The target is a metal-dependent transcriptional regulator.

Target sequence: MDTLLTKRERDCLIAIGDNSAEFPIRLVDLSRIMHIKPPSAIEILKKLEKYNFVARKDGMVVLTADGMEEYHKLLTSHRLFETLFVRMGIDEEKACEEVSSFDFMMEEKTVMDIMAGMGMPKVCPHGKPISDENMH

Starting nanobody, numbered sequentially along its chain: QVQLQESGGGLVQAGGSLRLSCVASGRTSSMKSFVWFRQAPGKERKFVAAIKDENTNYAESVKGRFTISRDNAKNTVHLQMNSLKPEDTAVYYCHSRDGWGSPSYWGKGTQVTVSS

Computed backbone of the complex, before any changes:
Amino acid sequence: MDTLLTKRERDCLIAIGDNSAEFPIRLVDLSRIMHIKPPSAIEILKKLEKYNFVARKDGMVVLTADGMEEYHKLLTSHRLFETLFVRMGIDEEKACEEVSSFDFMMEEKTVMDIMAGMGMPKVCPHGKPISDENMH
Amino acid sequence: QVQLQESGGGLVQAGGSLRLSCVASGRTSSMKSFVWFRQAPGKERKFVAAIKDENTNYAESVKGRFTISRDNAKNTVHLQMNSLKPEDTAVYYCHSRDGWGSPSYWGKGTQVTVSS
């Protein structure tokens, strides 16, 4: 069964993935980077732990293997729809904002079907790879 | 395409001040969120300060000494560093993004050295 994330959970998961690639991130630093209070960060992290997307140890936060997979799925979804919106003439800043409101709701199969229908684009408007295959 | 360039680093005596700048440039990007990180030799990269719109956050080790600010007209973020300590010696990196899901960008860093 697919996990249904909220917007806040989606944002937090991406924040962890973006900020813990080289080093684990402290919970307090995560909350400061996200501009939310520590109790709010703890509440979100408890839900992400329940989904087995994150683990907490000694005040540090890391992505699990499942969390890393979900993080990459979110980035692929975001970048695909951002590419679509920009191709349709939507400003890049606006596209990012709009897409962030729904990218986490898209099934991976649907994302891949849309990607195929768009001619398998490789690079988003920001010059980043769309799919996990090209992510480093 | 966004490029970040830090400047303002250098050598300063303990108790002194430095002002770092981070200029964001690119074709169509307006960066909403900026974060300063620092990394001492052989150490992990650590959070220093963050700004999003008017909201600011600081690491405890720099609170009251450092001030992050933004010049919206120039798409520039500053880090005013006062009462510098040798422990503040590090390469300082600017990191920015529009929102979660958008690509993030890192500057190349600027060296800050605080002598005792």
């Amino acid at each position: 069964m697919d996990t249904l994330l909220t917007k806040r959970e989606r944002d937090c998961l991406i924040a962890i993935g973006d900020n813990s690639a080289e080093f684990p991130i402290r919970l307090v630093d995560l909350s400061r980077i996200m501009h939310i209070k520590p109790p709010s960060a703890i509440e979100i992290l408890k839900k992400l732990e329940k989904y087995n997307f994150v683990a907490r140890k000694d005040g540090m936060v890391v992505l699990t293997a499942d969390g890393m997979e979900e993080y990459h799925k979110l980035l692929t979804s975001h970048r695909l729809f951002e590419t679509l919106f920009v191709r349709m003439g939507i400003d890049e800043e606006k596209a990012c904002e709009e897409v962030s409101s729904f990218d986490f709701m898209m099934e991976e199969k649907t994302v891949m079907d849309i990607m195929a229908g768009m001619g398998m684009p490789k690079v988003c408007p920001h010059g980043k790879p769309i799919s996990d295959e090209n992510m480093h | 395409q966004v490029q970040l360039q830090e400047s303002g680093g250098g050598l300063v005596q303990a108790g002194g001040s430095l002002r770092l700048s981070c200029v964001a440039s690119g074709r169509t990007s307006s960066m909403k969120s900026f974060v300063w990180f620092r990394q001492a030799p052989g150490k992990e990269r650590k959070f220093v300060a963050a700004i999003k719109d008017e909201n600011t956050n600081y690491a405890e080790s720099v609170k009251g000494r450092f001030t992050i600010s933004r010049d919206n007209a120039k798409n520039t973020v500053h880090l005013q560093m006062n009462s510098l300590k040798p422990e503040d010696t590090a390469v300082y990196y600017c990191h920015s993004r529009d929102g979660w899901g958008s690509p993030s960008y890192w500057g190349k860093g600027t060296q800050v050295t605080v002598s005792s």

All structures here are computed, and the effects on binding are estimates drawn from them that no experiment has tested.

In the S104N mutant, interaction with the target is predicted to be strongly disfavoured. Ser104, in CDR3 of the binder, only grazes target Lys128, and with asparagine in its place the nanobody cannot be positioned reliably. So slight a contact does not explain so large a loss. The starting sequence remains the working design.

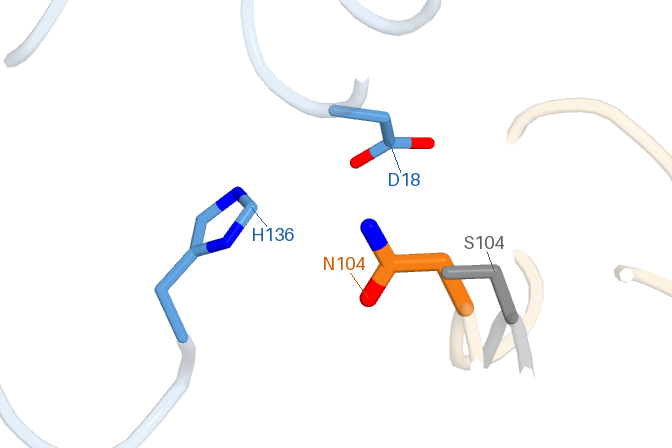
S104N is shown with target Asp18 and His136, with the old side chain in gray, the new one in orange and target residues in blue. Each close-up shows one of several predicted models, with close polar atoms joined by dashes; some don't hold up in repeat predictions, and the text doesn't count them.

Predicted binding of the double mutant T28I/N57D is severely impaired. Binder Thr28 in CDR1 has no persistent contact, whereas Asn57 in CDR2 lies against target Arg32 and hydrogen-bonds to its backbone and to target His35. The mutant has no dependable binding mode and is discarded. N57D is the likelier cause, since aspartate cannot donate a hydrogen bond as the amide does, but the two replacements are not tested separately.

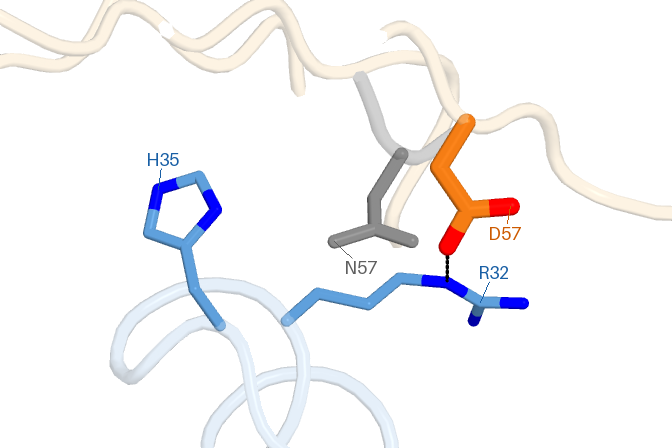
N57D is shown with target Arg32 and His35.

The T56Y mutant shows greatly reduced binding in the model. Binder Thr56 in CDR2 brushes target His35, and tyrosine leaves the arrangement of the complex uncertain. The large ring may disturb the loop that presents neighbouring Asn57, although the contacts do not establish this. Threonine stays.

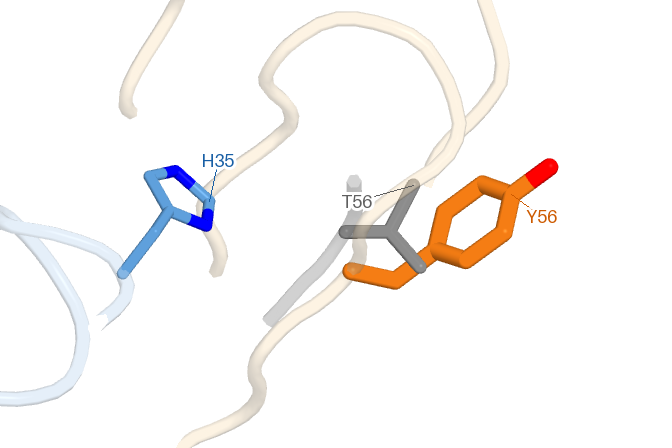
T56Y is shown with target His35.

With K32H, interaction is expected to be disfavoured. Binder Lys32 in CDR1 rests against target Glu93 and forms a salt bridge with it, while histidine offers only a hydrogen bond. Shorter and mostly uncharged, histidine is probably a poorer partner for the carboxylate, and the working design keeps lysine.

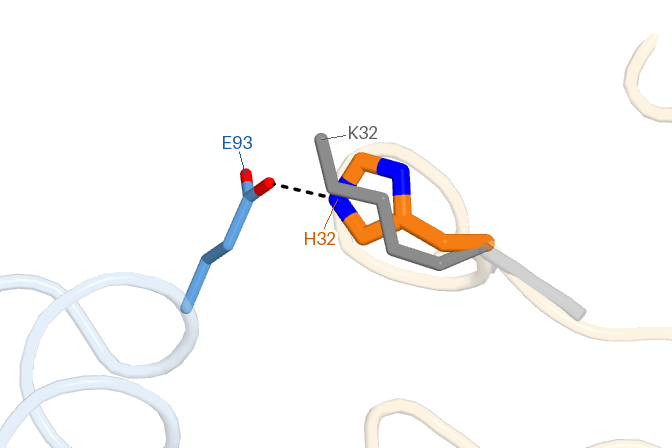
K32H is shown with target Glu93.

Computed binding of the A50T/S102G mutant is improved. Binder Ala50 in CDR2 scarcely reaches target Arg32 and His35, but threonine sits against His35 and hydrogen-bonds to it. In CDR3, Ser102 skims target His78, Glu82 and Cys96, and glycine keeps only the faint contacts with His78 and Cys96. The added hydroxyl at position 50 is a plausible source of the gain, as is a more flexible CDR3, and neither can be credited alone. Both replacements enter the working design.

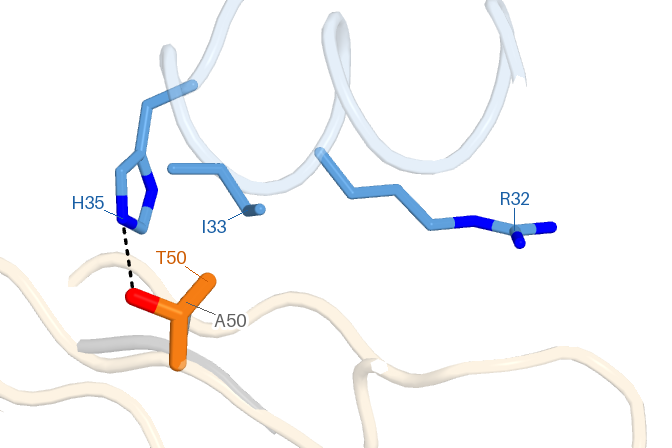
A50T is shown with target Arg32, Ile33 and His35.

The P103E mutant shows reduced predicted binding. Binder Pro103 in CDR3 lies against target His126; glutamate instead meets target Lys128 and forms a salt bridge with Arg79. Binder Arg97, Ser104 and Tyr105 gain contacts, but binder Trp100 loses its packing against target Ile14, Ala15 and Ile33. The new ion pair apparently fails to repay this loss of hydrophobic contact, which proline may support by shaping the loop. Proline is retained.

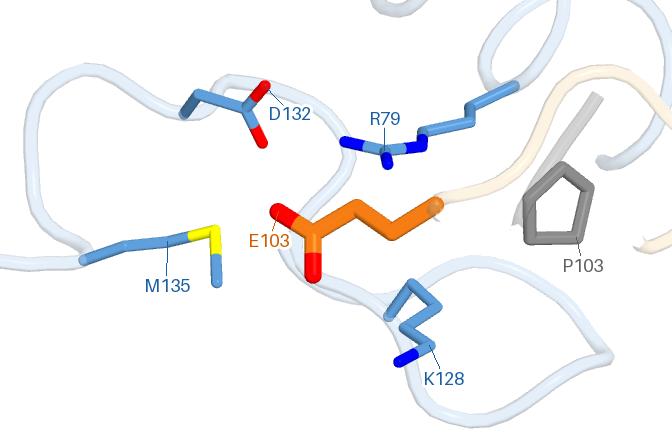
P103E is shown with target Arg79, Lys128, Asp132 and Met135, with the old binder laid onto the new pose.

Under T50Q, interaction is predicted to be heavily disfavoured. Binder Thr50 touches and hydrogen-bonds to target His35, whereas glutamine yields no trustworthy complex and is rejected. Because alanine and threonine are both accommodated, the longer side chain may simply lack room.

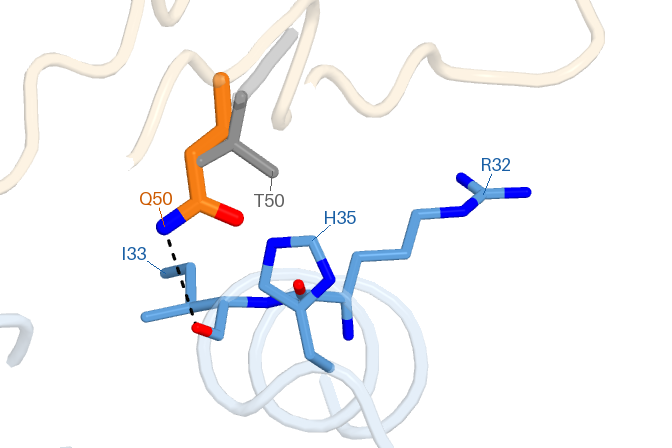
T50Q is shown with target Arg32, Ile33 and His35.

Modelled binding of the S30A mutant is essentially unchanged. Binder Ser30 in CDR1 leans on target Glu93, and alanine makes no lasting contact, suggesting that this interaction contributes little. The working design keeps serine.

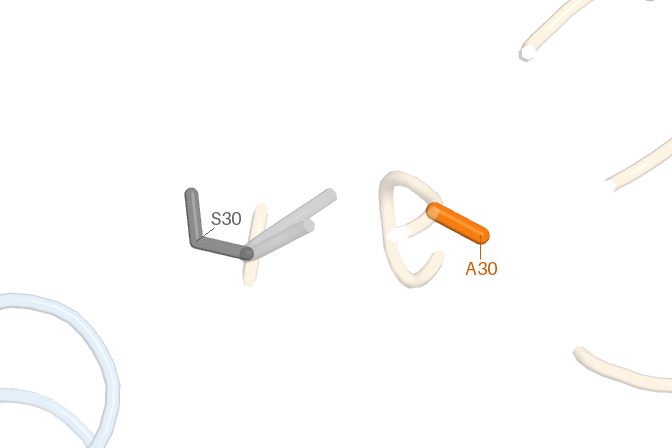
S30A is shown with the old binder laid onto the new pose and no target residue near enough to draw.

The I51F/G101K mutant shows sharply reduced binding in the prediction. Binder Ile51 in CDR2 has only a glancing contact with target His35, while the backbone of Gly101 in CDR3 hydrogen-bonds to target His78. The mutant cannot be placed with confidence, and neither replacement is kept. Lysine may crowd a spot where the loop closely approaches a target helix, but phenylalanine could also be responsible.

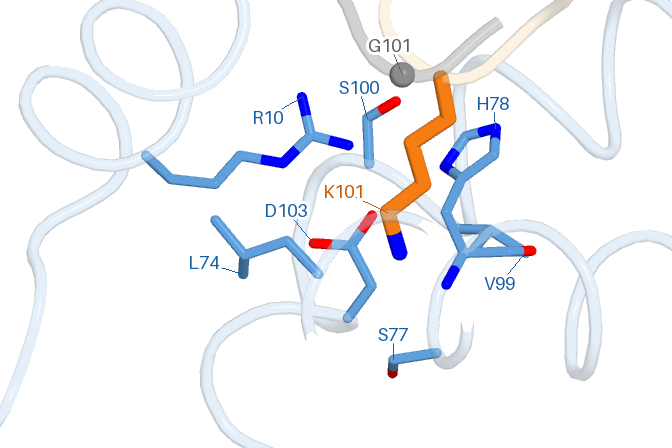
G101K is shown with target residues including Arg10, His78 and Ser100, with the mutant laid onto the earlier design's pose.

With N57E, interaction is expected to be strongly disfavoured. Binder Asn57 hydrogen-bonds to target His35 and the Arg32 backbone, and glutamate leaves no well-defined complex. This single replacement echoes the earlier mutant containing N57D, suggesting that the site suits a neutral hydrogen-bond donor better than a carboxylate. Asparagine stays.

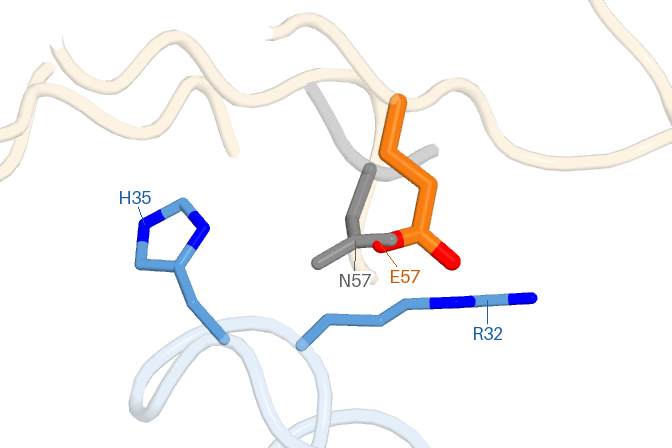
N57E is shown with target Arg32 and His35.

Predicted binding of the D98Y mutant is about the same as that of the working design. Binder Asp98 in CDR3 just reaches target Cys96. Tyrosine settles against target His126, and binder Ser30 gains a hydrogen bond to target Glu93. These added contacts bring no evident benefit, and the replacement is not carried forward.

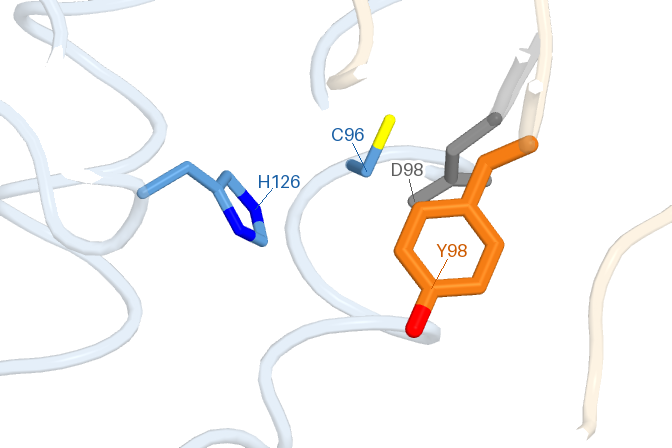
D98Y is shown with target Cys96 and His126.

The S29Q mutant shows little change in computed binding. Binder Ser29 in CDR1 hardly meets target Glu93, whereas the longer glutamine lies alongside it and forms a hydrogen bond. That bond may add little to a carboxylate already paired with binder Lys32. Serine is retained.

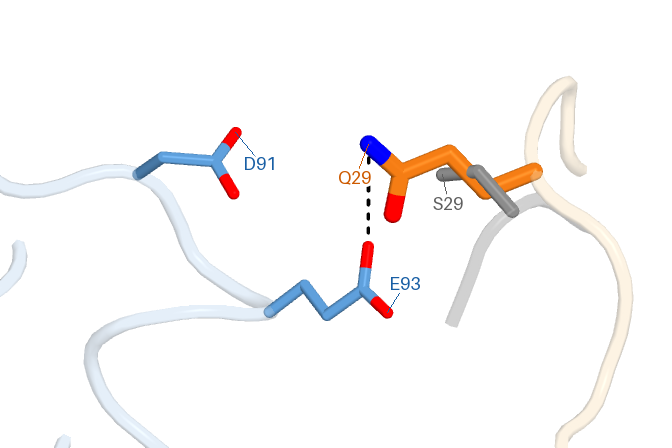
S29Q is shown with target Asp91 and Glu93.

Under D98P, interaction is predicted to be disfavoured. The light touch of binder Asp98 on target Cys96 disappears, although framework Arg45 gains a hydrogen bond to the backbone of target Asn19. These changes do not explain the decline; proline may restrict the CDR3 backbone unhelpfully. It is not adopted.

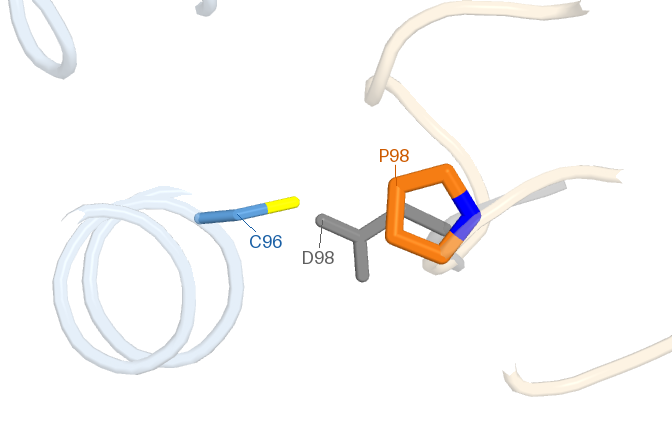
D98P is shown with target Cys96.

Modelled binding of the D98G mutant is improved. Glycine also gives up the marginal contact with target Cys96 and makes no steady new one, so the benefit is presumably indirect. Removing the charge is not a sufficient explanation, because tyrosine and proline remove it too. Backbone freedom fits the series better: rigid proline is worse, tyrosine neutral and flexible glycine better. D98G joins the working design.

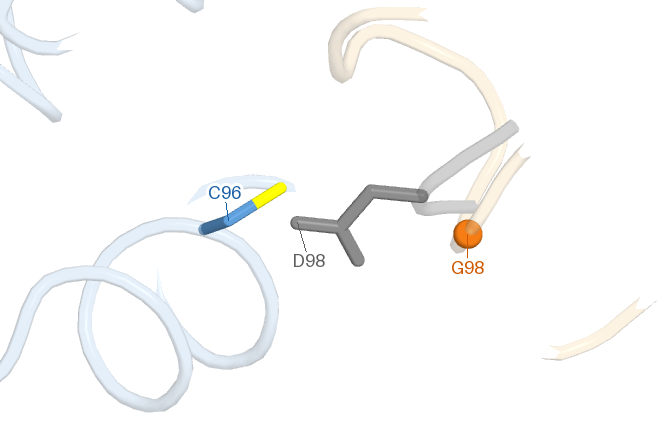
D98G is shown with target Cys96.

The R97L mutant shows improved predicted binding. Binder Arg97 in CDR3 forms a salt bridge with target Asp18, which leucine exchanges for packing against Asn19. Elsewhere, binder Arg27 gains a hydrogen bond to the backbone of target Pro125, and binder Val35 and Phe37 come against target Ile33 and Asn19, respectively. Binder Ser30 loses contact with target Glu93, and binder Thr50 loses both its packing and its hydrogen bond with target His35. The smaller, nonpolar leucine may let the surfaces settle together in a way that outweighs these losses. R97L is kept.

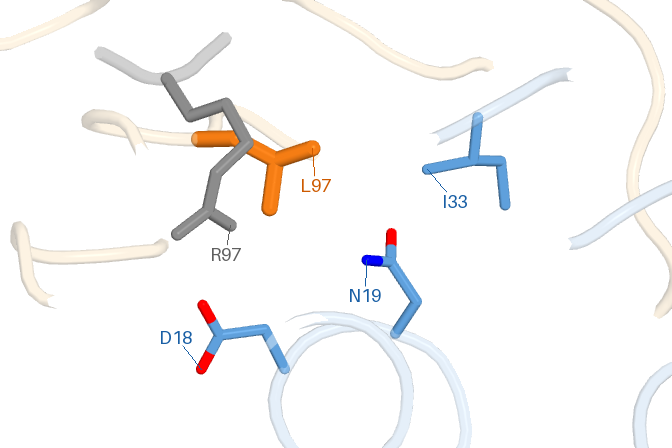
R97L is shown with target Asp18, Asn19 and Ile33.

The best design overall carries A50T, R97L, D98G and S102G. It is predicted to bind far better than the starting nanobody, and its interface is modelled with confidence.

Final sequence: QVQLQESGGGLVQAGGSLRLSCVASGRTSSMKSFVWFRQAPGKERKFVATIKDENTNYAESVKGRFTISRDNAKNTVHLQMNSLKPEDTAVYYCHSLGGWGGPSYWGKGTQVTVSS

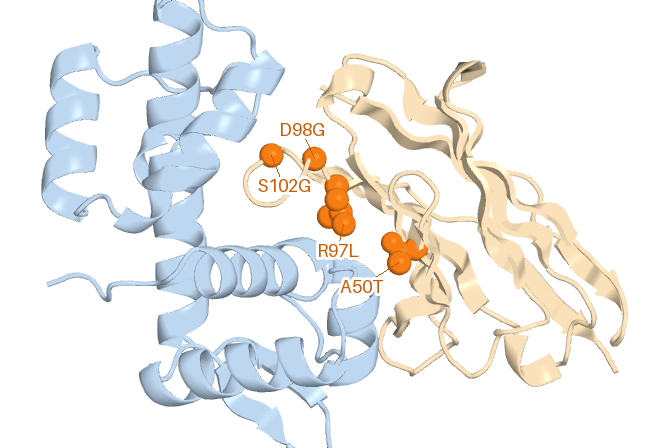
The whole final complex is shown with the target in pale blue, the binder in pale orange and the side chains that differ from the start as orange spheres.

Against this target, the predictions favour a binder that combines aromatic packing with well-placed polar partners. In CDR3, Trp100 covers target Asp11, Ile14, Ala15 and Met34, Gly101 offers its backbone to target His78, and Pro103 meets target His126 and Lys128. In the framework, Phe37 lies against target Asn19 and Phe23, and Phe47 against target Asp29, Arg32 and Ile33. The case for these aromatic residues rests on contacts alone, as does that for the salt bridge between binder Glu60 and target Arg32. The mutants support a positive side chain at binder position 32 for target Glu93, and a neutral amide at position 57 for target Arg32 and His35.

The predictions also favour a small residue at binder position 50, leucine over arginine at 97 and glycine at 98, while glycine at 102 is supported only together with Thr50. They argue against a carboxylate at 57 or 103, glutamine at 50, tyrosine at 56, proline at 98, asparagine at 104 and the I51F/G101K pair. An added hydrogen bond or salt bridge does not by itself improve predicted binding, which appears to depend more on preserving hydrophobic packing and letting CDR3 fit the surface.